Engineer: The binder covers a patch of helix, loop and strand on CutA, a divalent cation tolerance protein from Moorena. It is a nanobody, and both chains are numbered sequentially.

Target: MKLYYVTLNTTEEASKISKELLEQKLAVCTNWFPITCAYSWEGKIVEEPETVLIIKTQSGYREEIEQVISKYITYTNFIAELSPESVNSGFREWLNKEVYLKG

Starting binder: QVQLVESGGGLVQAGGSLRLSCAASGFSVSGTHARWYRQAPGKEREWVAAILPRSDKTYYADSVKGRFTISRDNAKNTVYLQMNSLKPEDTAVYYCNVAKELRPGSVEEYWGQGTQVTVSA

Modelled complex:
């Protein structure tokens, strides 16, 4: 299985992206939460609100997931693919029922 | 003055081709996120295609995949939509959208006025 850590500007964006991913069976479930982002810009530290979207899915769906995201946001964001070392068996069973394992 | 102007629309028979242009002035399309949308009468505006800022990776709606091609010409400061094998259901006003990134996570979006595409049976 794979996790995607995705940064967005708003919870509304996270909700819309999550809905489409679930409808297309590209994820078994998602989570999102507000965060504060800090970065250096033109010699100053800037702090801005953002939202993290966590996407739980199978291997091989990066292209399809990025396509869905690109429909809803136009700015450059962070999209990281993570491989958990292990996942409890009940969740893996649910994932396998909802998202096809690519060959 | 910042402006996007679409052109290249018109009346074409089914099976034909058109190339839409989206010419930018007042800013560069280089490194921008460019998209095409369309809106048929009585329907909501729908996303058609996108070209990403840095990778130039392209994405297409299922209804146009394999028939339409989005591209960007930085020298002419223009975004294109090549539309082949046109069908009557492709009839719509086509809108260009370009997002210029001001800083990480912050964009300024521009829209064109739209260009009419009509595909006759």
């Amino acid at each position: 299985m794979k996790l995607y850590y995705v940064t967005l500007n708003t919870t509304e964006e996270a909700s819309k992206i999550s809905k489409e991913l679930l409808e297309q069976k590209l994820a078994v479930c998602t989570n999102w939460f507000p965060i504060t982002c800090a970065y250096s810009w033109e010699g100053k530290i800037v702090e801005e609100p953002e939202t993290v979207l966590i996407i739980k899915t199978q291997s091989g769906y990066r292209e399809e997931i990025e396509q869905v995201i690109s429909k809803y946001i136009t700015y450059t964001n962070f999209i990281a693919e993570l491989s958990p070392e292990s996942v409890n068996s009940g969740f893996r069973e649910w994932l396998n029922k909802e998202v096809y394992l690519k060959g | 003055q910042v402006q996007l102007v679409e052109s290249g629309g018109g009346l074409v028979q089914a099976g034909g081709s058109l190339r839409l242009s989206c010419a930018a002035s007042g800013f560069s399309v280089s490194g921008t996120h460019a998209r095409w949308y369309r809106q048929a009468p009585g329907k909501e505006r729908e996303w058609v295609a996108a070209i990403l800022p840095r990778s130039d990776k392209t994405y297409y709606a299922d209804s146009v995949k394999g028939r339409f091609t989005i591209s960007r010409d930085n020298a002419k400061n223009t975004v294109y939509l090549q539309m082949n094998s046109l069908k009557p259901e492709d009839t719509a006003v086509y809108y260009c959208n370009v997002a210029k990134e001001l800083r990480p996570g912050s964009v300024e979006e521009y829209w064109g006025q739209g260009t009419q595409v009509t595909v006759s049976a």

Analyst: Every structure and change in binding here comes from computation, not experiment. Each variant is compared with its parent, the best design so far.

Engineer: In the binder's CDR3, the G105 backbone hydrogen-bonds to target N9. True or false: G105D changes predicted binding very little.

Analyst: False; it deteriorates, and no reliable pose emerges. Aspartate may be repelled by the nearby target E48.

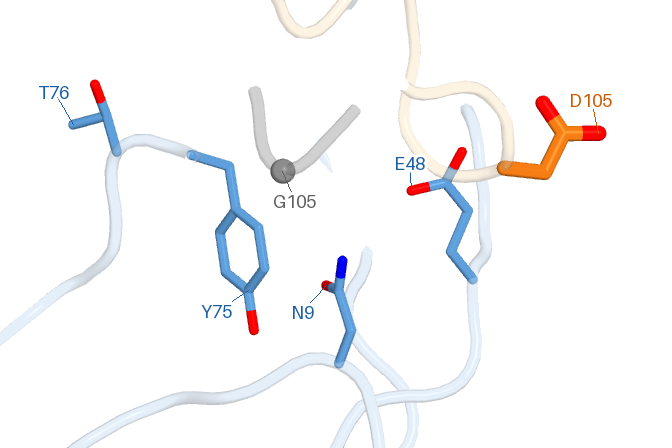
G105D overlaid on the parent's pose near target N9 and E48, with the old residue gray, the new orange and the target blue. In every panel, a dashed line is a polar contact in that particular model; the discussion ignores those that don't recur across predictions.

Engineer: Binder E101 and E109 hydrogen-bond to target T76 and T74, respectively. How would binding shift with E101S/E109D?

Analyst: It would likely weaken. The placement is uncertain; shorter side chains may fall short of the threonines, but neither mutation is tested alone.

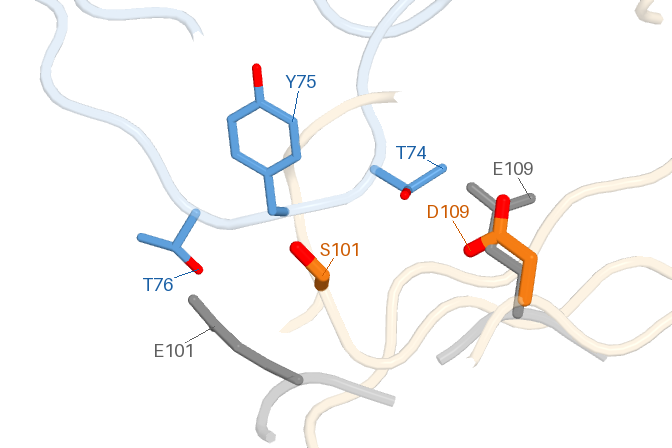
E101S/E109D overlaid on the parent's pose near target T74 and T76.

Engineer: Y59, in CDR2, rests against target helix residues E66 and Q67. Would you keep Y59Q or drop it?

Analyst: Drop it; predicted binding suffers badly. Without a dependable pose, I can only suspect that glutamine cannot replace the ring's broad face.

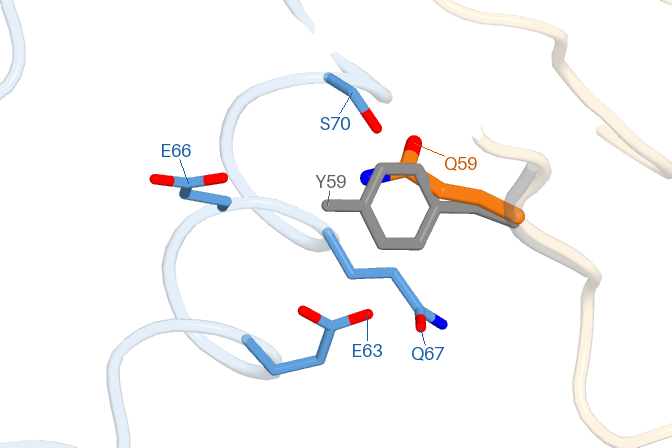
Y59Q overlaid on the parent's pose beside target E66 and Q67.

Engineer: R35, in CDR1, hydrogen-bonds to the backbone of target K71. Does R35I/Y59R, which also replaces that tyrosine, weaken binding?

Analyst: Yes, sharply, in a prediction that settles on no clear pose. Losing the ring may contribute, though the mutations cannot be separated.

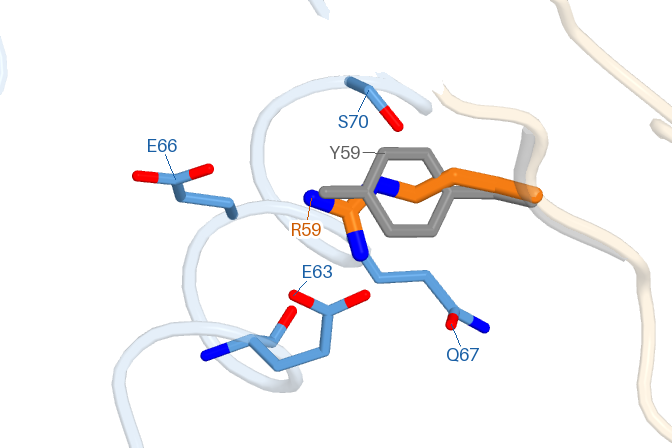
Y59R overlaid on the parent's pose near target E63, E66 and Q67.

Engineer: Identify the impact of R35H/L102I, which changes that same arginine and a CDR3 leucine grazing target W41.

Analyst: Predicted binding strength increases, so this becomes the parent. H35 only brushes target S70, I73 and T74, and I102 still grazes W41. Binder E109 gains packing on target T74, while binder H33 leaves target S70 and binder E101 loses its bond to target T76. These contacts explain little, and neither mutation earns sole credit.

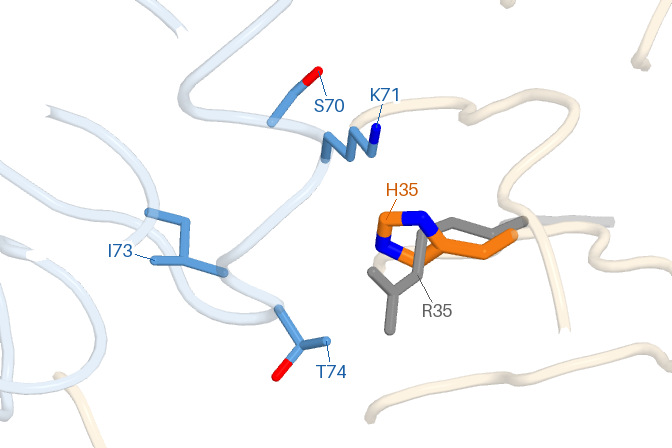
R35H beside target S70, K71, I73 and T74.

Engineer: Binder E109 now both bonds to and packs against target T74. True or false: E109R makes little difference.

Analyst: False; predicted binding deteriorates steeply, with no trustworthy pose. Arginine probably cannot stand in for a carboxylate accepting the threonine's hydrogen bond.

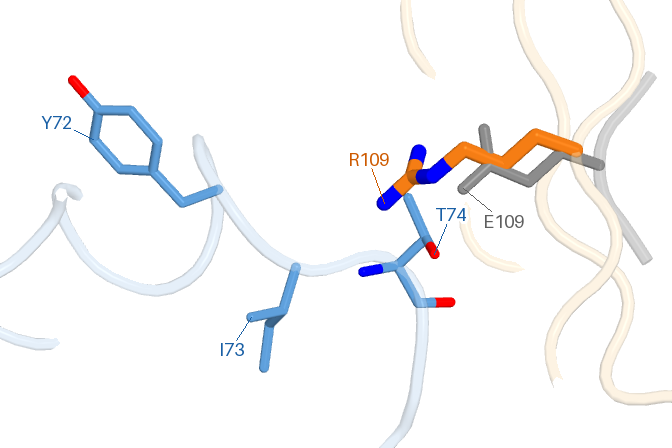
E109R overlaid on the parent's pose near target T74.

Engineer: Binder G105 offers only its backbone bond to target N9. How would binding shift with G105R?

Analyst: It would probably strengthen, and the mutation carries forward. Arginine keeps that bond and adds another to N9. On the target it also forms salt bridges with E48 and E50, bonds to the P49 backbone, and packs against E50 and Y75. A long, positive side chain seems to suit this acidic patch, consistent with aspartate's result.

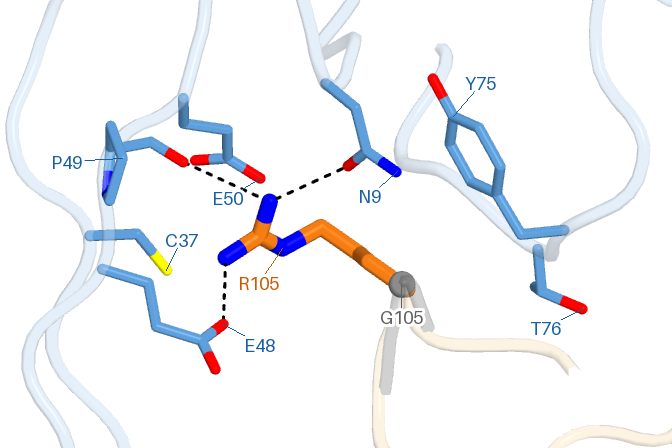
G105R among target N9, E48, P49, E50 and Y75.

Engineer: N97, in CDR3, hardly reaches target T74. Keep N97Y or drop it?

Analyst: Either way; predicted binding holds about level, so the parent stays. Tyrosine bonds to and packs against T74, and binder H35 and R105 gain packing. However, binder Y59 and K65 lose hydrogen bonds to target E66 and Q67, and binder H33 leaves target Y75. The gains and losses may cancel.

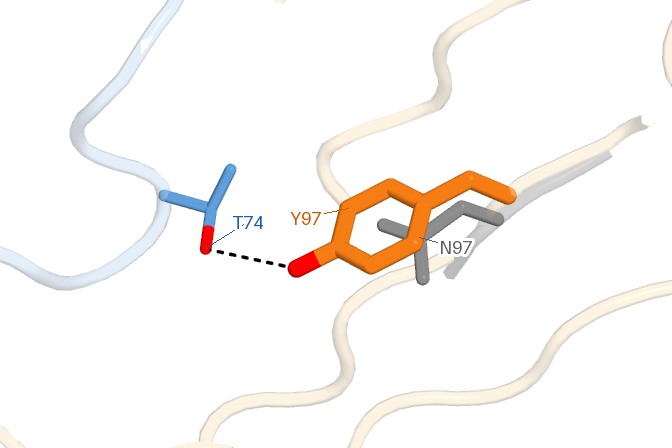
N97Y next to target T74.

Engineer: Does R105Y, replacing the arginine that bridges target E48 and E50, weaken binding?

Analyst: Yes, the predicted loss is large. Tyrosine keeps the backbone bond to target N9 and packs on E50, Y75 and N77, but the salt bridges vanish. Packing apparently cannot replace charge pairing here.

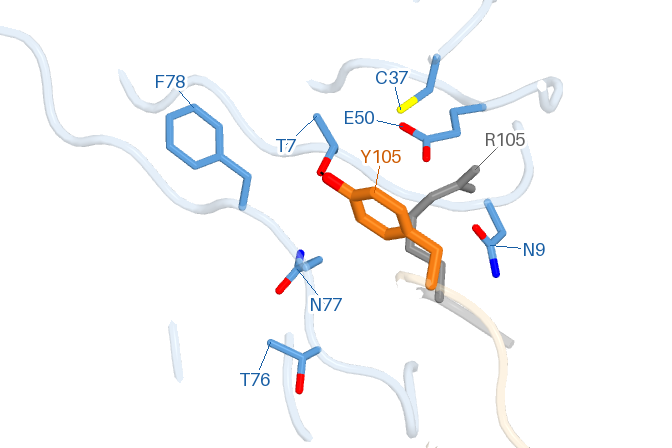
R105Y near target N9, E50 and N77.

Engineer: In this parent, binder Y59 bonds to target E66 and lies across E66, Q67 and S70. Identify the impact of Y59L.

Analyst: Predicted binding strength decreases greatly. Leucine touches only Q67, and several contacts elsewhere go, including binder K65's bond to that residue. A branched side chain seems to cover too little helix.

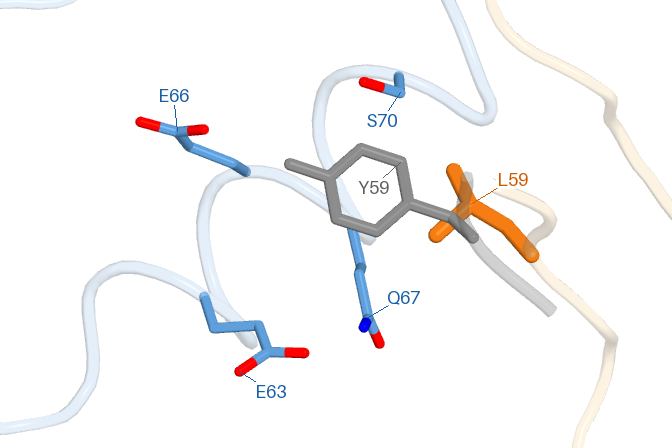
Y59L facing target E66, Q67 and S70.

Engineer: True or false: Y59F/R105K, changing both the tyrosine on the helix and the arginine at the acidic patch, has little effect.

Analyst: False; predicted binding falls a long way. F59 retains the packing but loses the bond to target E66. K105 retains both salt bridges, but loses the side-chain bonds to target N9 and P49 and the packing on Y75. Charge alone may be insufficient, though either mutation could be responsible.

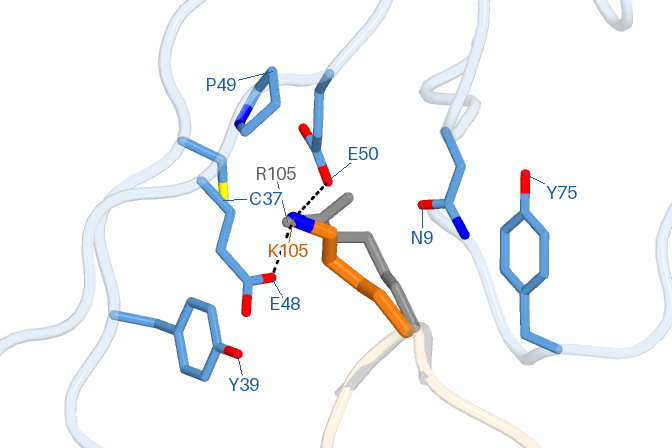
R105K near target N9, E48, E50 and Y75.

Engineer: How would binding shift if Y59H put histidine against target E66, Q67 and S70?

Analyst: It would probably not shift, and the parent stays. Histidine packs on all three without bonding to E66. That suggests a flat ring matters more than the bond.

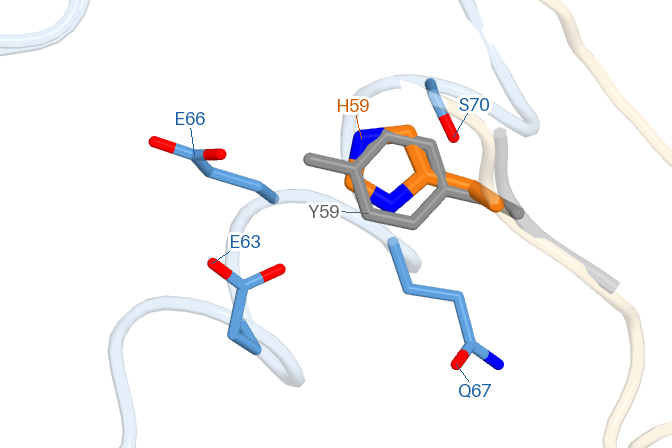
Y59H facing target E66, Q67 and S70.

Engineer: Binder I102 just skims target W41. Keep I102T or drop it?

Analyst: Either way; predicted binding is much the same, so isoleucine remains. Threonine is equally peripheral, which probably explains the tolerance.

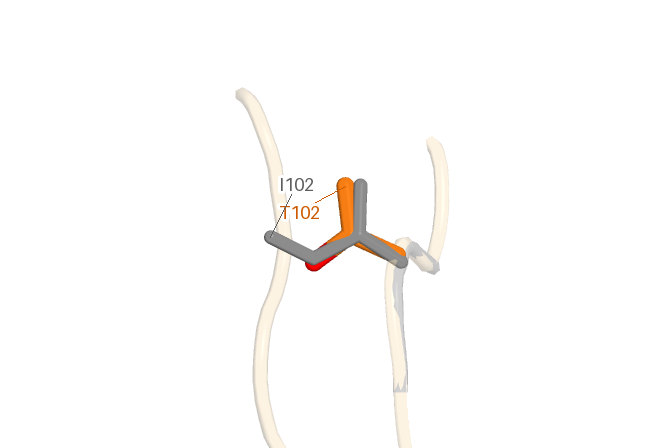
I102T, with no target residue close enough to be drawn.

Engineer: K57, in CDR2, forms a salt bridge with target E63. Does K57Y/R105Y, which also replaces the arginine bridging target E48 and E50, weaken binding?

Analyst: Yes, predicted binding drops heavily and the pose is unreliable. R105Y is costly alone, so K57's own importance remains unclear.

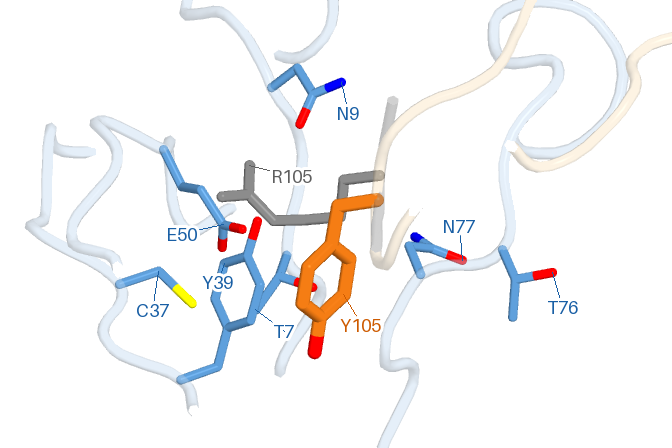
R105Y near target N9, Y39, E50 and N77.

Engineer: H33, in CDR1, packs on target T74 and Y75 and bonds to the Y75 backbone. Identify the impact of H33W/R105Y, with that same arginine swap.

Analyst: Predicted binding strength decreases markedly, with no convincing placement. R105Y could account for that, leaving tryptophan's effect unknown.

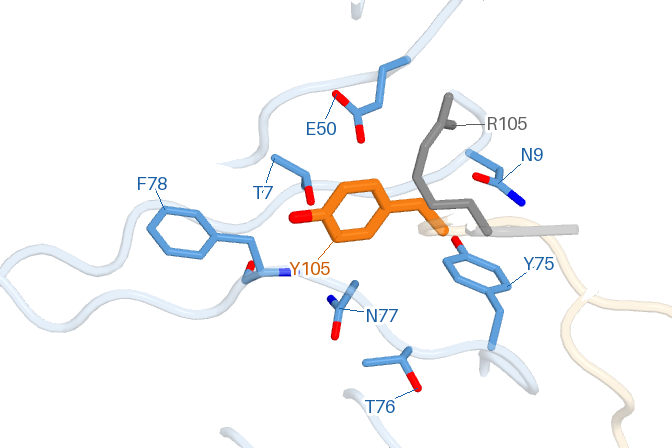
R105Y overlaid on the parent's pose near target N9, E50 and Y75.

Engineer: True or false: Y59V, at the tyrosine spanning target E66, Q67 and S70, changes binding very little.

Analyst: False; the predicted decline is severe. Like leucine, valine reaches only Q67, again suggesting that this helix needs a ring's coverage.

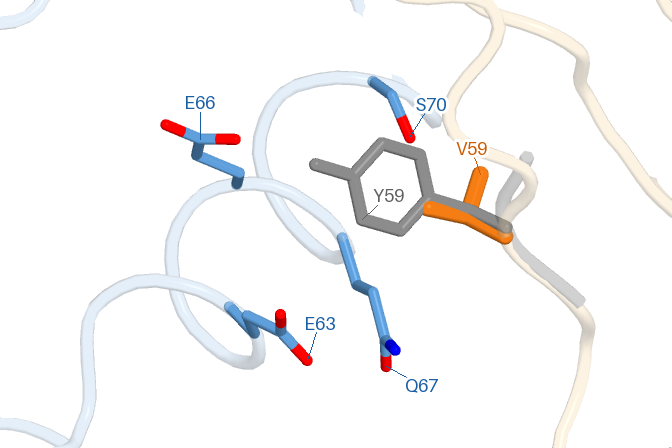
Y59V facing target E66, Q67 and S70.

Engineer: Binder R103 bonds to target Y39, packs on W41 and pairs with E48, while binder H33 meets target T74 and Y75. How would binding shift with H33I/R103M?

Analyst: It would likely weaken a great deal, and the pose is doubtful. Methionine cannot form the salt bridge, and isoleucine lacks histidine's polar ring; either loss might matter.

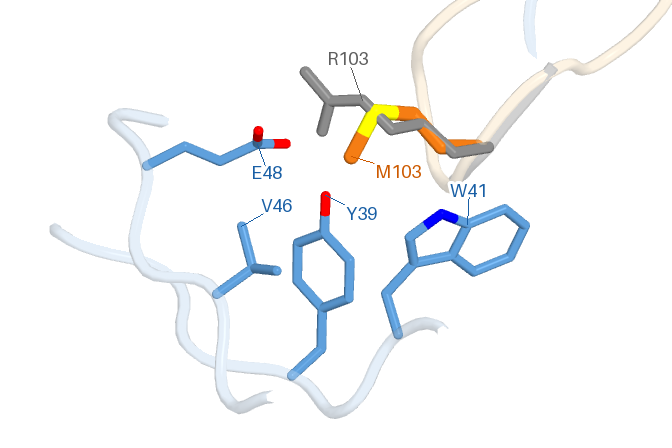
R103M near target Y39, W41 and E48.

Engineer: Would you keep or drop H33Y, at that same histidine beside target T74 and Y75?

Analyst: Keep it; predicted binding improves, making this the parent. Tyrosine gives up the backbone bond but packs across target S70, I73, T74 and Y75. Binder H35 gains a bond to the backbone of target I73, and binder V107 gains packing on target T74. The larger ring plausibly fills the space where helix meets loop.

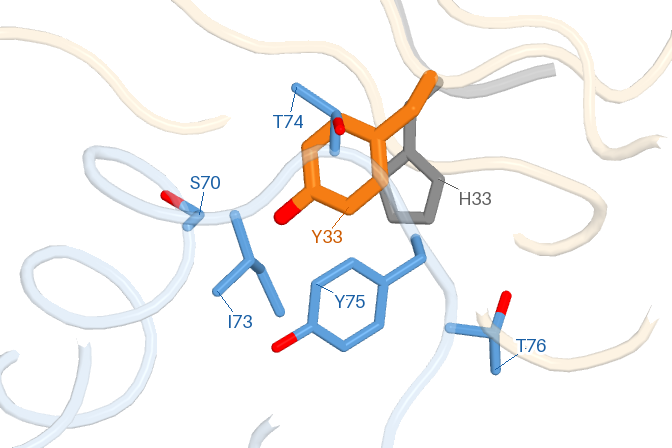
H33Y against target S70, I73, T74 and Y75.

Engineer: P53, in CDR2, lightly touches target T76, and binder R105 still bridges target E48 and E50. Does P53Y/R105N weaken binding?

Analyst: Yes, substantially, by the prediction. Y53 remains marginal, while N105 bonds to target N9 and E50 without salt bridges. Binder Y33 shifts from target S70 and I73 toward T76, and binder R54 loses its bond there. The missing charge is a plausible cause, though P53Y may contribute.

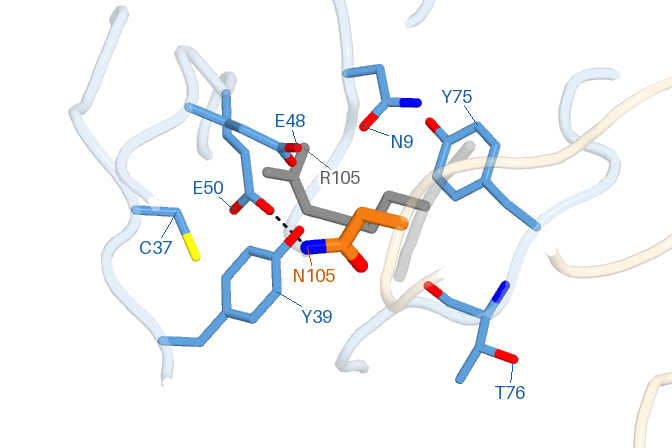
R105N near target N9, E48 and E50.

Engineer: Which design comes out best?

Analyst: The one carrying H33Y/R35H/L102I/G105R. It is predicted to bind far better than the start, with moderate confidence in its interface.

Final binder: QVQLVESGGGLVQAGGSLRLSCAASGFSVSGTYAHWYRQAPGKEREWVAAILPRSDKTYYADSVKGRFTISRDNAKNTVYLQMNSLKPEDTAVYYCNVAKEIRPRSVEEYWGQGTQVTVSA

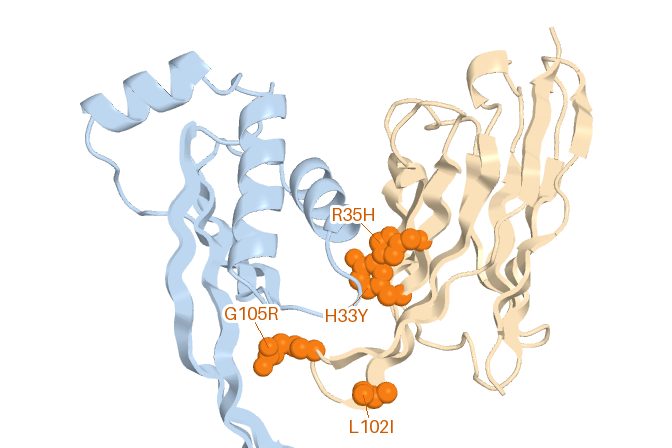
The final complex, with the target pale blue, the binder pale orange and side chains that differ from the start as orange spheres.

Engineer: What does this target want from a binder?

Analyst: The predictions favor arginine at binder position 105, pairing with target E48 and E50 while bonding to N9. They favor tyrosine at 33 against the target's S70 to Y75 stretch, and tyrosine or histidine at 59 across its helix. Binder E109 is worth retaining against target T74. Binder H35, K57 and R103 make polar contacts, though their individual contributions are unresolved, while position 102 tolerates threonine.

The changes they disfavor are aspartate or tyrosine at binder position 105, arginine at 109, and glutamine, leucine or valine at 59. The target appears to want flat rings along its helix and adjoining loop, and a positive, hydrogen-bonding side chain at its acidic strand.